The target is a bacterial cytidyltransferase-like domain-containing protein. Its site combines a strand near the C terminus with neighboring helices and loops.

Target sequence: MNINDYLNDKKNRPVAVASMCADPLHHGHINIINEAKKYGNVVIGLMTDEAMEDYKRKPLIKYENRLKVIQELKSVSQVIPLNDLDFASVAKKYQFEYFLHGDDWINNVQSESRKKLIEVMRVWGGKVIDVPYTNGISSSELQKEIEFRD

Starting 77-residue minibinder: SKALEDLIKLLEKGDNVTAFDLLYRLVYSDEYKNHPKSSEKEDGFEVYSIEEDGVKLTYGVKGNKIRIYEVEEIKSN

Predicted complex (target, then binder):
């Protein structure tokens, strides 16, 4: 089902979008998804390879493989690509009711994206939710590259 | 790839992310140095394994690279 058909069906609302890189997926991402389930049907905003390279780093796992992993999670209804940190423009397009992200974005490079998103979502009463990011997850400093043996 | 397909299979069994959590720790720490090491290398990769919460991950390390070879579900009896 494409995202427009999904969002136009009233049975699928409210929608809670959770944005993430999932590179790789870990328990912190599951915690965010479980929180999003409390608000509505879960849609994952998955950062594209290009988006990650612009603000973070080269992805360890290509978008198509990260997508395959995320799509298998039972709690995920749909996945949309996020091509940059302009979450507000995506929110204007789909007018989803909730947007969730780990609370690390309050104080990092995404802080301005967060502020803009809050202001935009207010127009239709949408809410931005900061999820306690995690215990034990270290800095985003990458030390190693990953590959899967064919 | 087979390894990726096996990782996905574990998610299907109830969103078990143990294998992905292990993968994350391999990337962001030197924890692998504490894992059991095989006496055999593969294509210059030092071969390691780790078992955690019913999952066995077999992988190689060569410099800055981690190559995932195999993911197994381990019976807990």
């Amino acid at each position: 089902m494409n995202i427009n058909d999904y969002l136009n069906d009233k049975k699928n609302r409210p929608v809670a979008v959770a944005s993430m890189c999932a590179d790789p997926l870990h328990h912190g991402h599951i915690n965010i998804i479980n929180e999003a389930k409390k608000y509505g049907n879960v849609v994952i905003g998955l950062m594209t390879d290009e988006a990650m390279e612009d603000y973070k780093r080269k992805p360890l796992i290509k978008y198509e493989n990260r997508l395959k992993v995320i799509q298998e999670l039972k709690s995920v209804s749909q996945v949309i690509p996020l091509n940059d940190l302009d979450f507000a423009s995506v929110a204007k397009k789909y007018q989803f009711e909730y947007f969730l992200h780990g609370d690390d974005w309050i104080n990092n490079v995404q802080s301005e994206s967060r502020k803009k998103l809050i202001e935009v979502m207010r127009v239709w009463g949408g809410k931005v939710i900061d999820v306690p990011y995690t215990n034990g997850i270290s800095s985003s400093e990458l030390q190693k590259e990953i590959e899967f043996r064919d | 790839s087979k390894a990726l397909e096996d990782l996905i299979k574990l998610l299907e069994k109830g969103d078990n992310v143990t294998a992905f959590d292990l993968l994350y720790r391999l990337v962001y720490s030197d924890e692998y140095k504490n894992h059991p090491k095989s006496s055999e290398k593969e294509d210059g990769f030092e071969v390691y394994s780790i078992e955690e919460d019913g999952v066995k991950l077999t992988y190689g390390v060569k410099g800055n690279k981690i190559r995932i070879y195999e993911v197994e579900e381990i019976k807990s009896n």

The binder's third strand pairs with target Glu145 to Arg149, while its first two helices cover target Leu25, Val69, Leu73, Ile146 and Phe148. All structures and binding outcomes here are predictions, with no measured affinities behind them. Mutations are always in the binder, and each variant is compared with the reference, the best design so far.

The predicted affinity of p.Tyr24Asp comes out far behind the starting design. In helix 2, the tyrosine lies against target Pro24 and His26, whereas aspartate reaches only His26. Lost ring packing may be the cost in this setting.

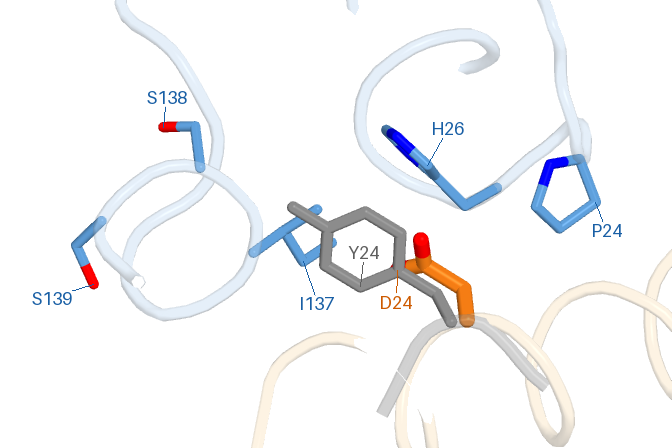
p.Tyr24Asp beside target Pro24 and His26, with the old side chain gray, the new one orange and target residues blue. Each close-up shows one of several predicted models, with close polar atoms joined by dashes; the description keeps to bonds found in a majority of the models.

The modelled affinity conferred by p.Val17Ala + p.Phe20Tyr + p.Leu23Tyr + p.Tyr32Phe trails the reference badly, with no reliable pose. Binder Val17, Phe20 and Leu23 had covered target Ile30, Leu25 and Ile146, respectively. Shrinking one and adding hydroxyl-bearing bulk to the others may spoil that nonpolar fit.

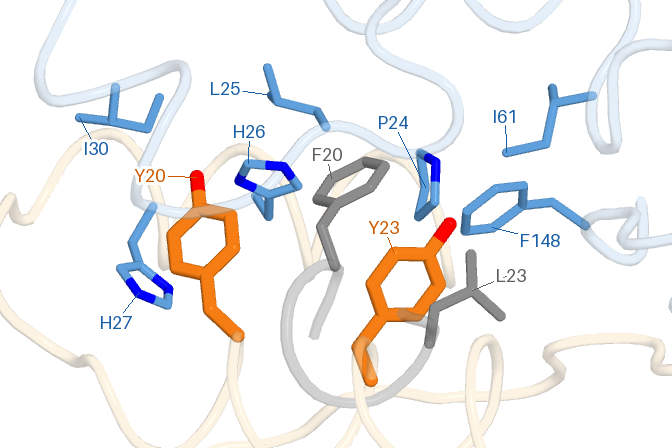
p.Leu23Tyr and p.Phe20Tyr near target Pro24, Leu25 and Phe148.

The computed outcome for p.Val27Ala is a gain, making it the reference. Alanine still touches target Ile146 and adds a main-chain hydrogen bond with target Lys144, while binder Tyr24 now reaches target Gly136. The smaller side chain probably lets helix 2 settle closer.

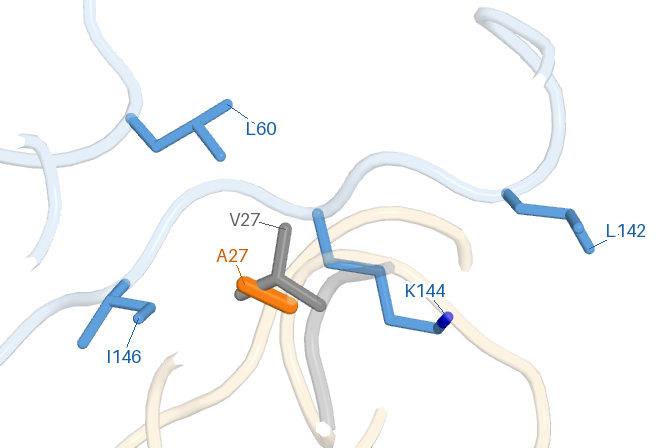
p.Val27Ala with target Lys144 and Ile146.

In p.Tyr28Arg + p.Lys65His + p.Ile66Leu, predicted recognition is much poorer. Binder Tyr28 had hydrogen-bonded to target Asp23 and Arg57 and rested on Leu60; arginine moves to target Leu142 and Gln143. In strand 3, His65 gains a hydrogen bond to target Glu147 and Leu66 preserves the pairing, but helix 1 loses some packing. No single cause stands out.

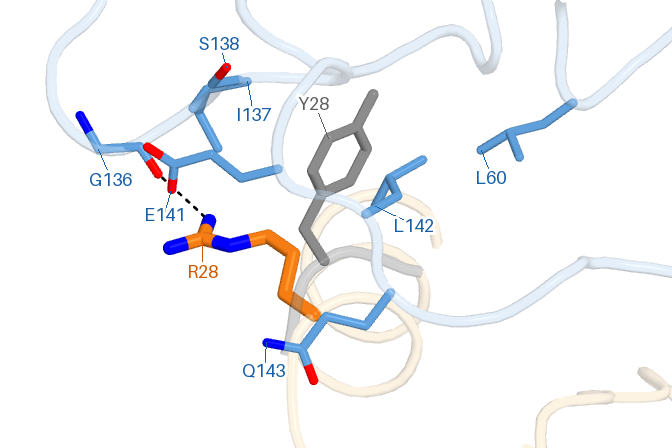
p.Tyr28Arg among target Leu60, Leu142 and Gln143.

p.Tyr24Asp + p.Tyr28Arg + p.Ile66Leu likely makes a tighter binder, and becomes the reference. Binder Asp24 touches both target Pro24 and His26, Arg28 hydrogen-bonds to the backbone of target Asp23, and Lys65 gains a salt bridge to target Glu147. All three mutations appeared in losing variants, so context matters. Perhaps the aspartate offsets the charge of Arg28, which sits near target Arg57.

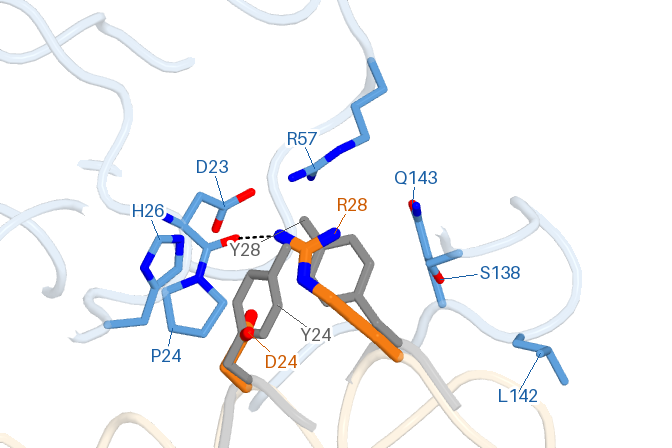
p.Tyr28Arg and p.Tyr24Asp with target Asp23, Pro24, His26 and Arg57.

The modelled affinity of p.Leu23Ile + p.Lys65Gln + p.Leu66Tyr + p.Ile68Phe comes out far behind. Binder Ile23 loses target Ile146, and Gln65 gives up salt bridges to target Glu145 and Glu147. Tyr66 keeps its strand pairing, but Phe68 loses the main-chain bond to target Arg149, suggesting that the end of the sheet loosens.

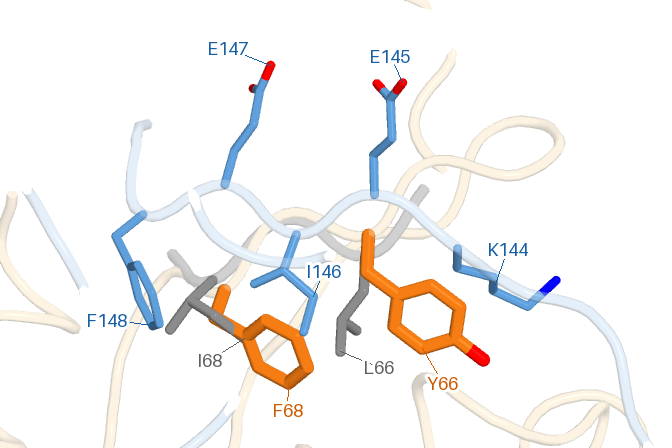
p.Leu66Tyr and p.Ile68Phe along target Lys144 to Phe148.

The predicted affinity conferred by p.Glu12Leu + p.Thr18Ile + p.Leu66Pro falls far short, and no dependable complex emerges. Proline is the natural suspect: it lacks the amide hydrogen needed at binder position 66, which pairs with target Glu145 and Glu147. The other mutations may contribute.

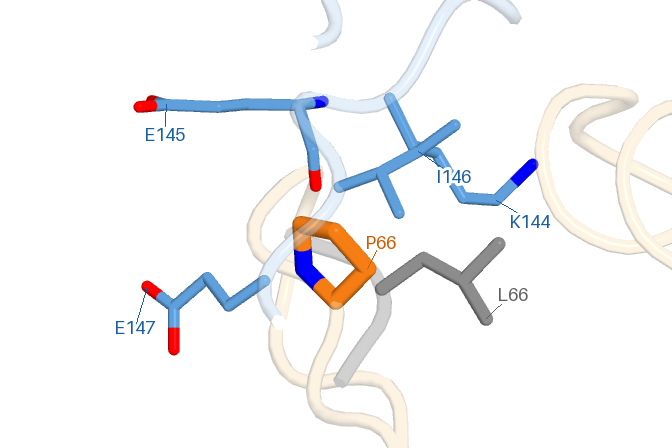
p.Leu66Pro laid onto the reference pose, beside target Glu145 and Glu147.

The computed outcome for p.Asp21Asn + p.Asp24Tyr + p.Ala27Gln + p.Tyr69Phe is a large loss. Binder Asp21 had touched target His26 and hydrogen-bonded to His27; neutral asparagine holds neither. The restored tyrosine sits on target Ile137 instead of Pro24 and His26, while Gln27 and Phe69 keep their predecessors' contacts. Losing the carboxylates beside the histidines plausibly matters.

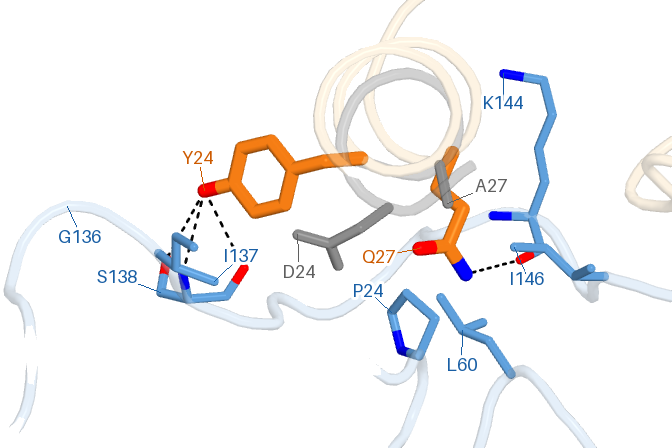
p.Ala27Gln and p.Asp24Tyr near target Pro24, Ile137 and Ile146.

In p.Leu26Ile + p.Glu42Ile + p.Val61Ile + p.Lys65His, predicted recognition is better, and this set is carried forward. Binder Ile26 and Ile61 retain contacts with target Lys144, and Arg28 gains packing on target Leu60. Yet Ile42 and His65 surrender salt bridges to target Arg149, Glu145 and Glu147. The contacts do not readily explain the gain.

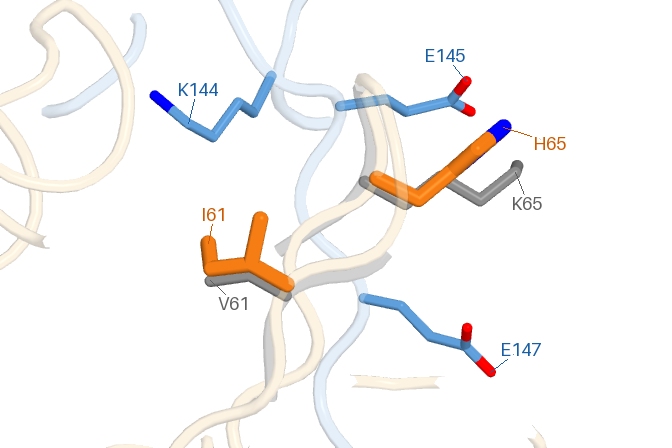
p.Lys65His and p.Val61Ile beside target Lys144, Glu145 and Glu147.

p.Gly14Glu + p.Val17Phe + p.Asn64Lys + p.His65Tyr likely makes a looser binder. Binder Val17 had fitted among target Leu25, His27 and Ile30; phenylalanine touches only Ile30. Nearby, binder Asp15 loses target Leu73 and Lys74. Disturbing this corner seems to outweigh the new contacts of Lys64 and Tyr65 with target Ser140, Glu141 and Glu145.

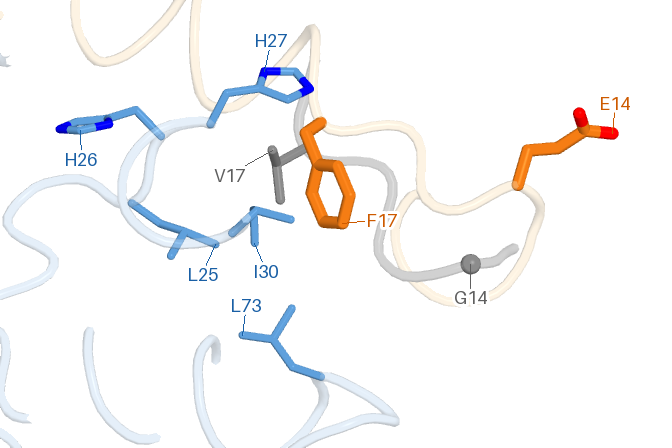
p.Val17Phe and p.Gly14Glu near target Leu25, His27, Ile30 and Leu73.

The predicted affinity of p.Lys2Arg + p.Asp24Glu + p.Ala27Pro + p.Ile68Thr comes out far behind, without a credible pose. Proline could distort helix 2 where it bonds to target Lys144, and threonine offers target Phe148 less nonpolar surface than isoleucine does.

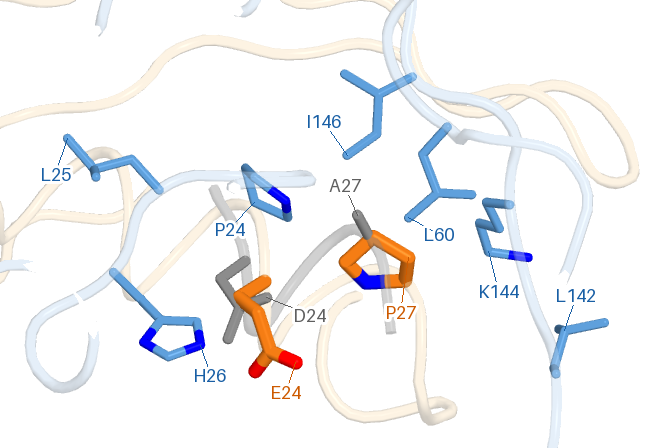
p.Ala27Pro and p.Asp24Glu with target Pro24, His26, Lys144 and Ile146.

The modelled affinity conferred by p.Leu7Ile + p.Val17Ile + p.Thr18Ile + p.Arg28Leu lags far behind, and placement is uncertain. Binder Arg28 had hydrogen-bonded to target Asn135 and Gly136, which a leucine side chain cannot do. Reshaping binder Leu7 against target Phe148, or Val17 against target Ile30, may also hurt.

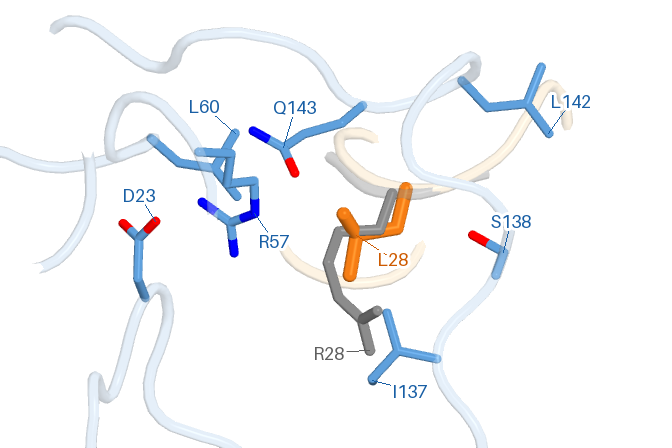
p.Arg28Leu near target Arg57, Leu60 and Ser138.

The computed outcome for p.Leu4Ile + p.Glu12Leu + p.Ala27Arg is a heavy loss, with no trustworthy pose. In helix 1, Leu4 had touched target Asn65 and Phe148, and the Glu12 backbone had bonded to target Lys74. Crowding is a likelier problem, with arginine replacing the small alanine against target Ile146.

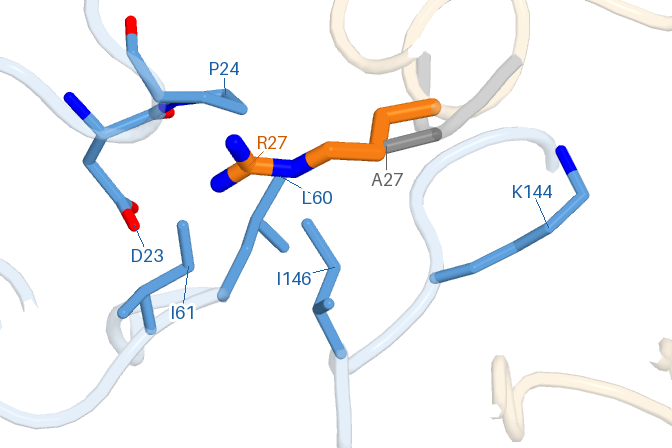
p.Ala27Arg laid onto the reference pose, near target Lys144 and Ile146.

In p.Asp24Leu + p.Ala27Arg + p.Arg28Tyr, predicted recognition is far poorer, and the complex is ill defined. This set removes the carboxylate beside target His26, enlarges binder position 27 and replaces the arginine bonded to target Asn135. Tyr28 served earlier designs, so the added bulk at 27 is more suspect.

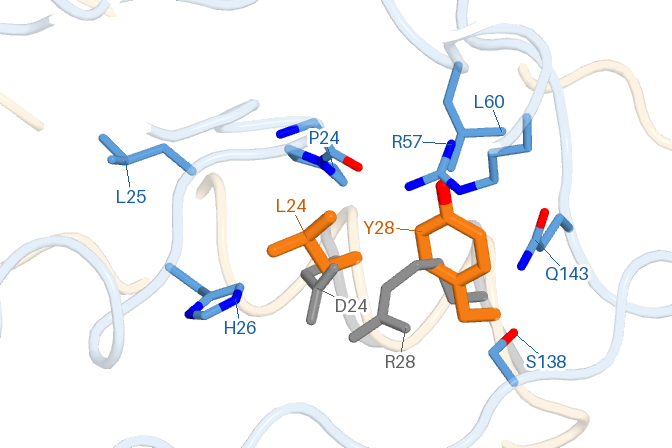
p.Arg28Tyr and p.Asp24Leu laid onto the reference pose, near target Pro24, His26 and Leu60.

p.Leu11Tyr + p.Val17Asn + p.Phe20Ile + p.Ala27Tyr likely makes a much looser binder, with no convincing pose. The original residues cover target Leu73, Ile30, Val69 and Ile146, respectively. Changing size or polarity at all four probably disrupts the hydrophobic face.

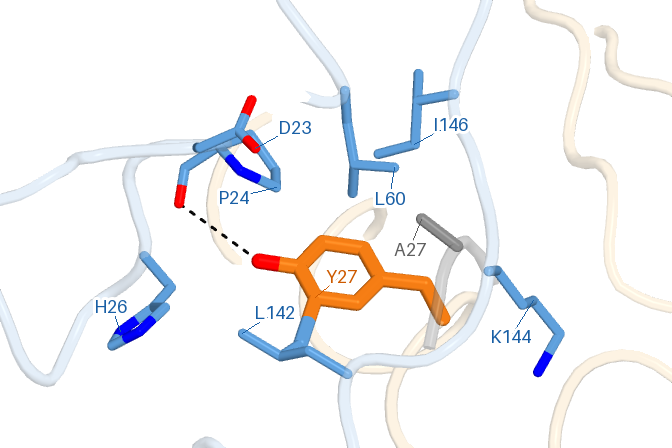
p.Ala27Tyr among target Leu60, Lys144 and Ile146.

The modelled affinity of p.Ile26Leu + p.Ala27Gln + p.Arg28Tyr + p.Glu31Asp comes out far behind, with no settled binding mode. Binder Glu31 had no steady target contact, and Leu26 and Tyr28 worked earlier. That points toward glutamine crowding the approach to target Lys144, though it is not tested alone.

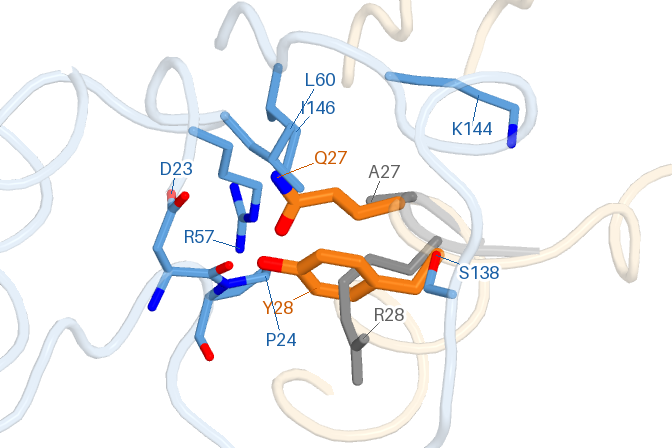
p.Arg28Tyr and p.Ala27Gln laid onto the reference pose, near target Leu60, Lys144 and Ile146.

The predicted affinity conferred by p.Leu11Ile + p.Asp15Asn + p.Ile61Phe trails by a wide margin, again without a reliable pose. Binder Asp15 had hydrogen-bonded to target Lys74 and Ser75, and asparagine may do so less well. Altered packing of binder position 11 on target Leu73, or 61 on target Lys144, could equally be responsible.

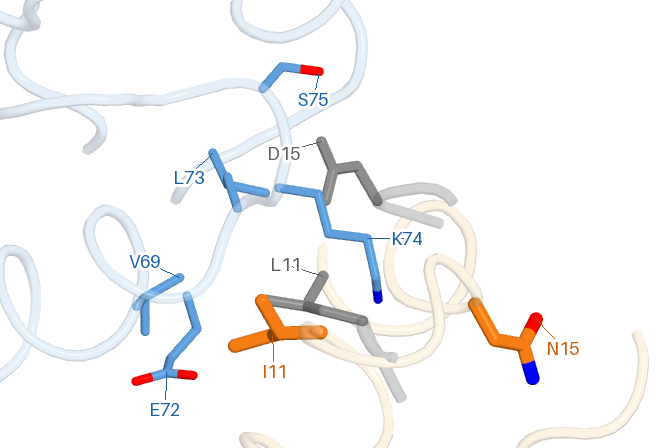
p.Leu11Ile and p.Asp15Asn laid onto the reference pose, beside target Leu73, Lys74 and Ser75.

The best design therefore carries p.Tyr24Asp + p.Leu26Ile + p.Val27Ala + p.Tyr28Arg + p.Glu42Ile + p.Val61Ile + p.Lys65His + p.Ile66Leu. It is predicted to bind far better than the start, with a confidently modelled interface.

Final sequence: SKALEDLIKLLEKGDNVTAFDLLDRIARSDEYKNHPKSSEKIDGFEVYSIEEDGVKLTYGIKGNHLRIYEVEEIKSN

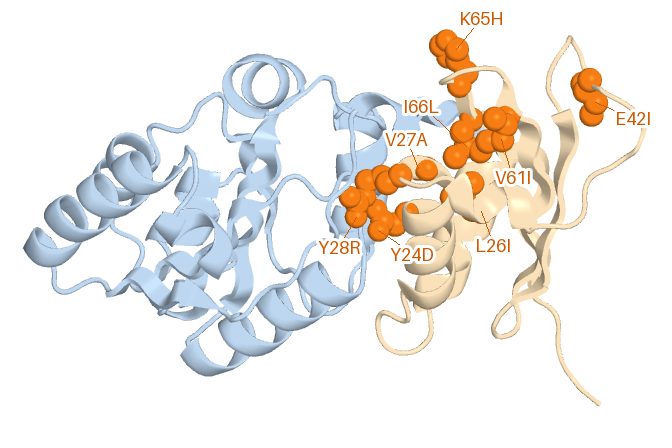
The final complex, with the target pale blue, the binder pale orange and side chains differing from the start as orange spheres.

The predictions favor a binder that pairs its strand with target Glu145 to Arg149, using aliphatic residues at binder positions 66 and 68. Alongside, binder Leu4, Leu7, Ile8, Leu11, Val17, Phe20 and Leu23 cover the target's nonpolar surface from Ile30 to Phe148. Binder position 27 prefers alanine against target Ile146, the only improvement traced to a single mutation.

At the polar margins, the models favor binder Asp15 by target Lys74 and Ser75, and Asp21 by target His26 and His27. Binder Asp24 and Arg28 succeed together in the Ala27 background, although each loses in another setting. The salt bridges from binder positions 42 and 65 appear dispensable. The changes to avoid, judging mostly from combined mutations, are bulk at 27, proline at 27 or 66, neutralizing Asp15 or Asp21, and reshaping the hydrophobic face.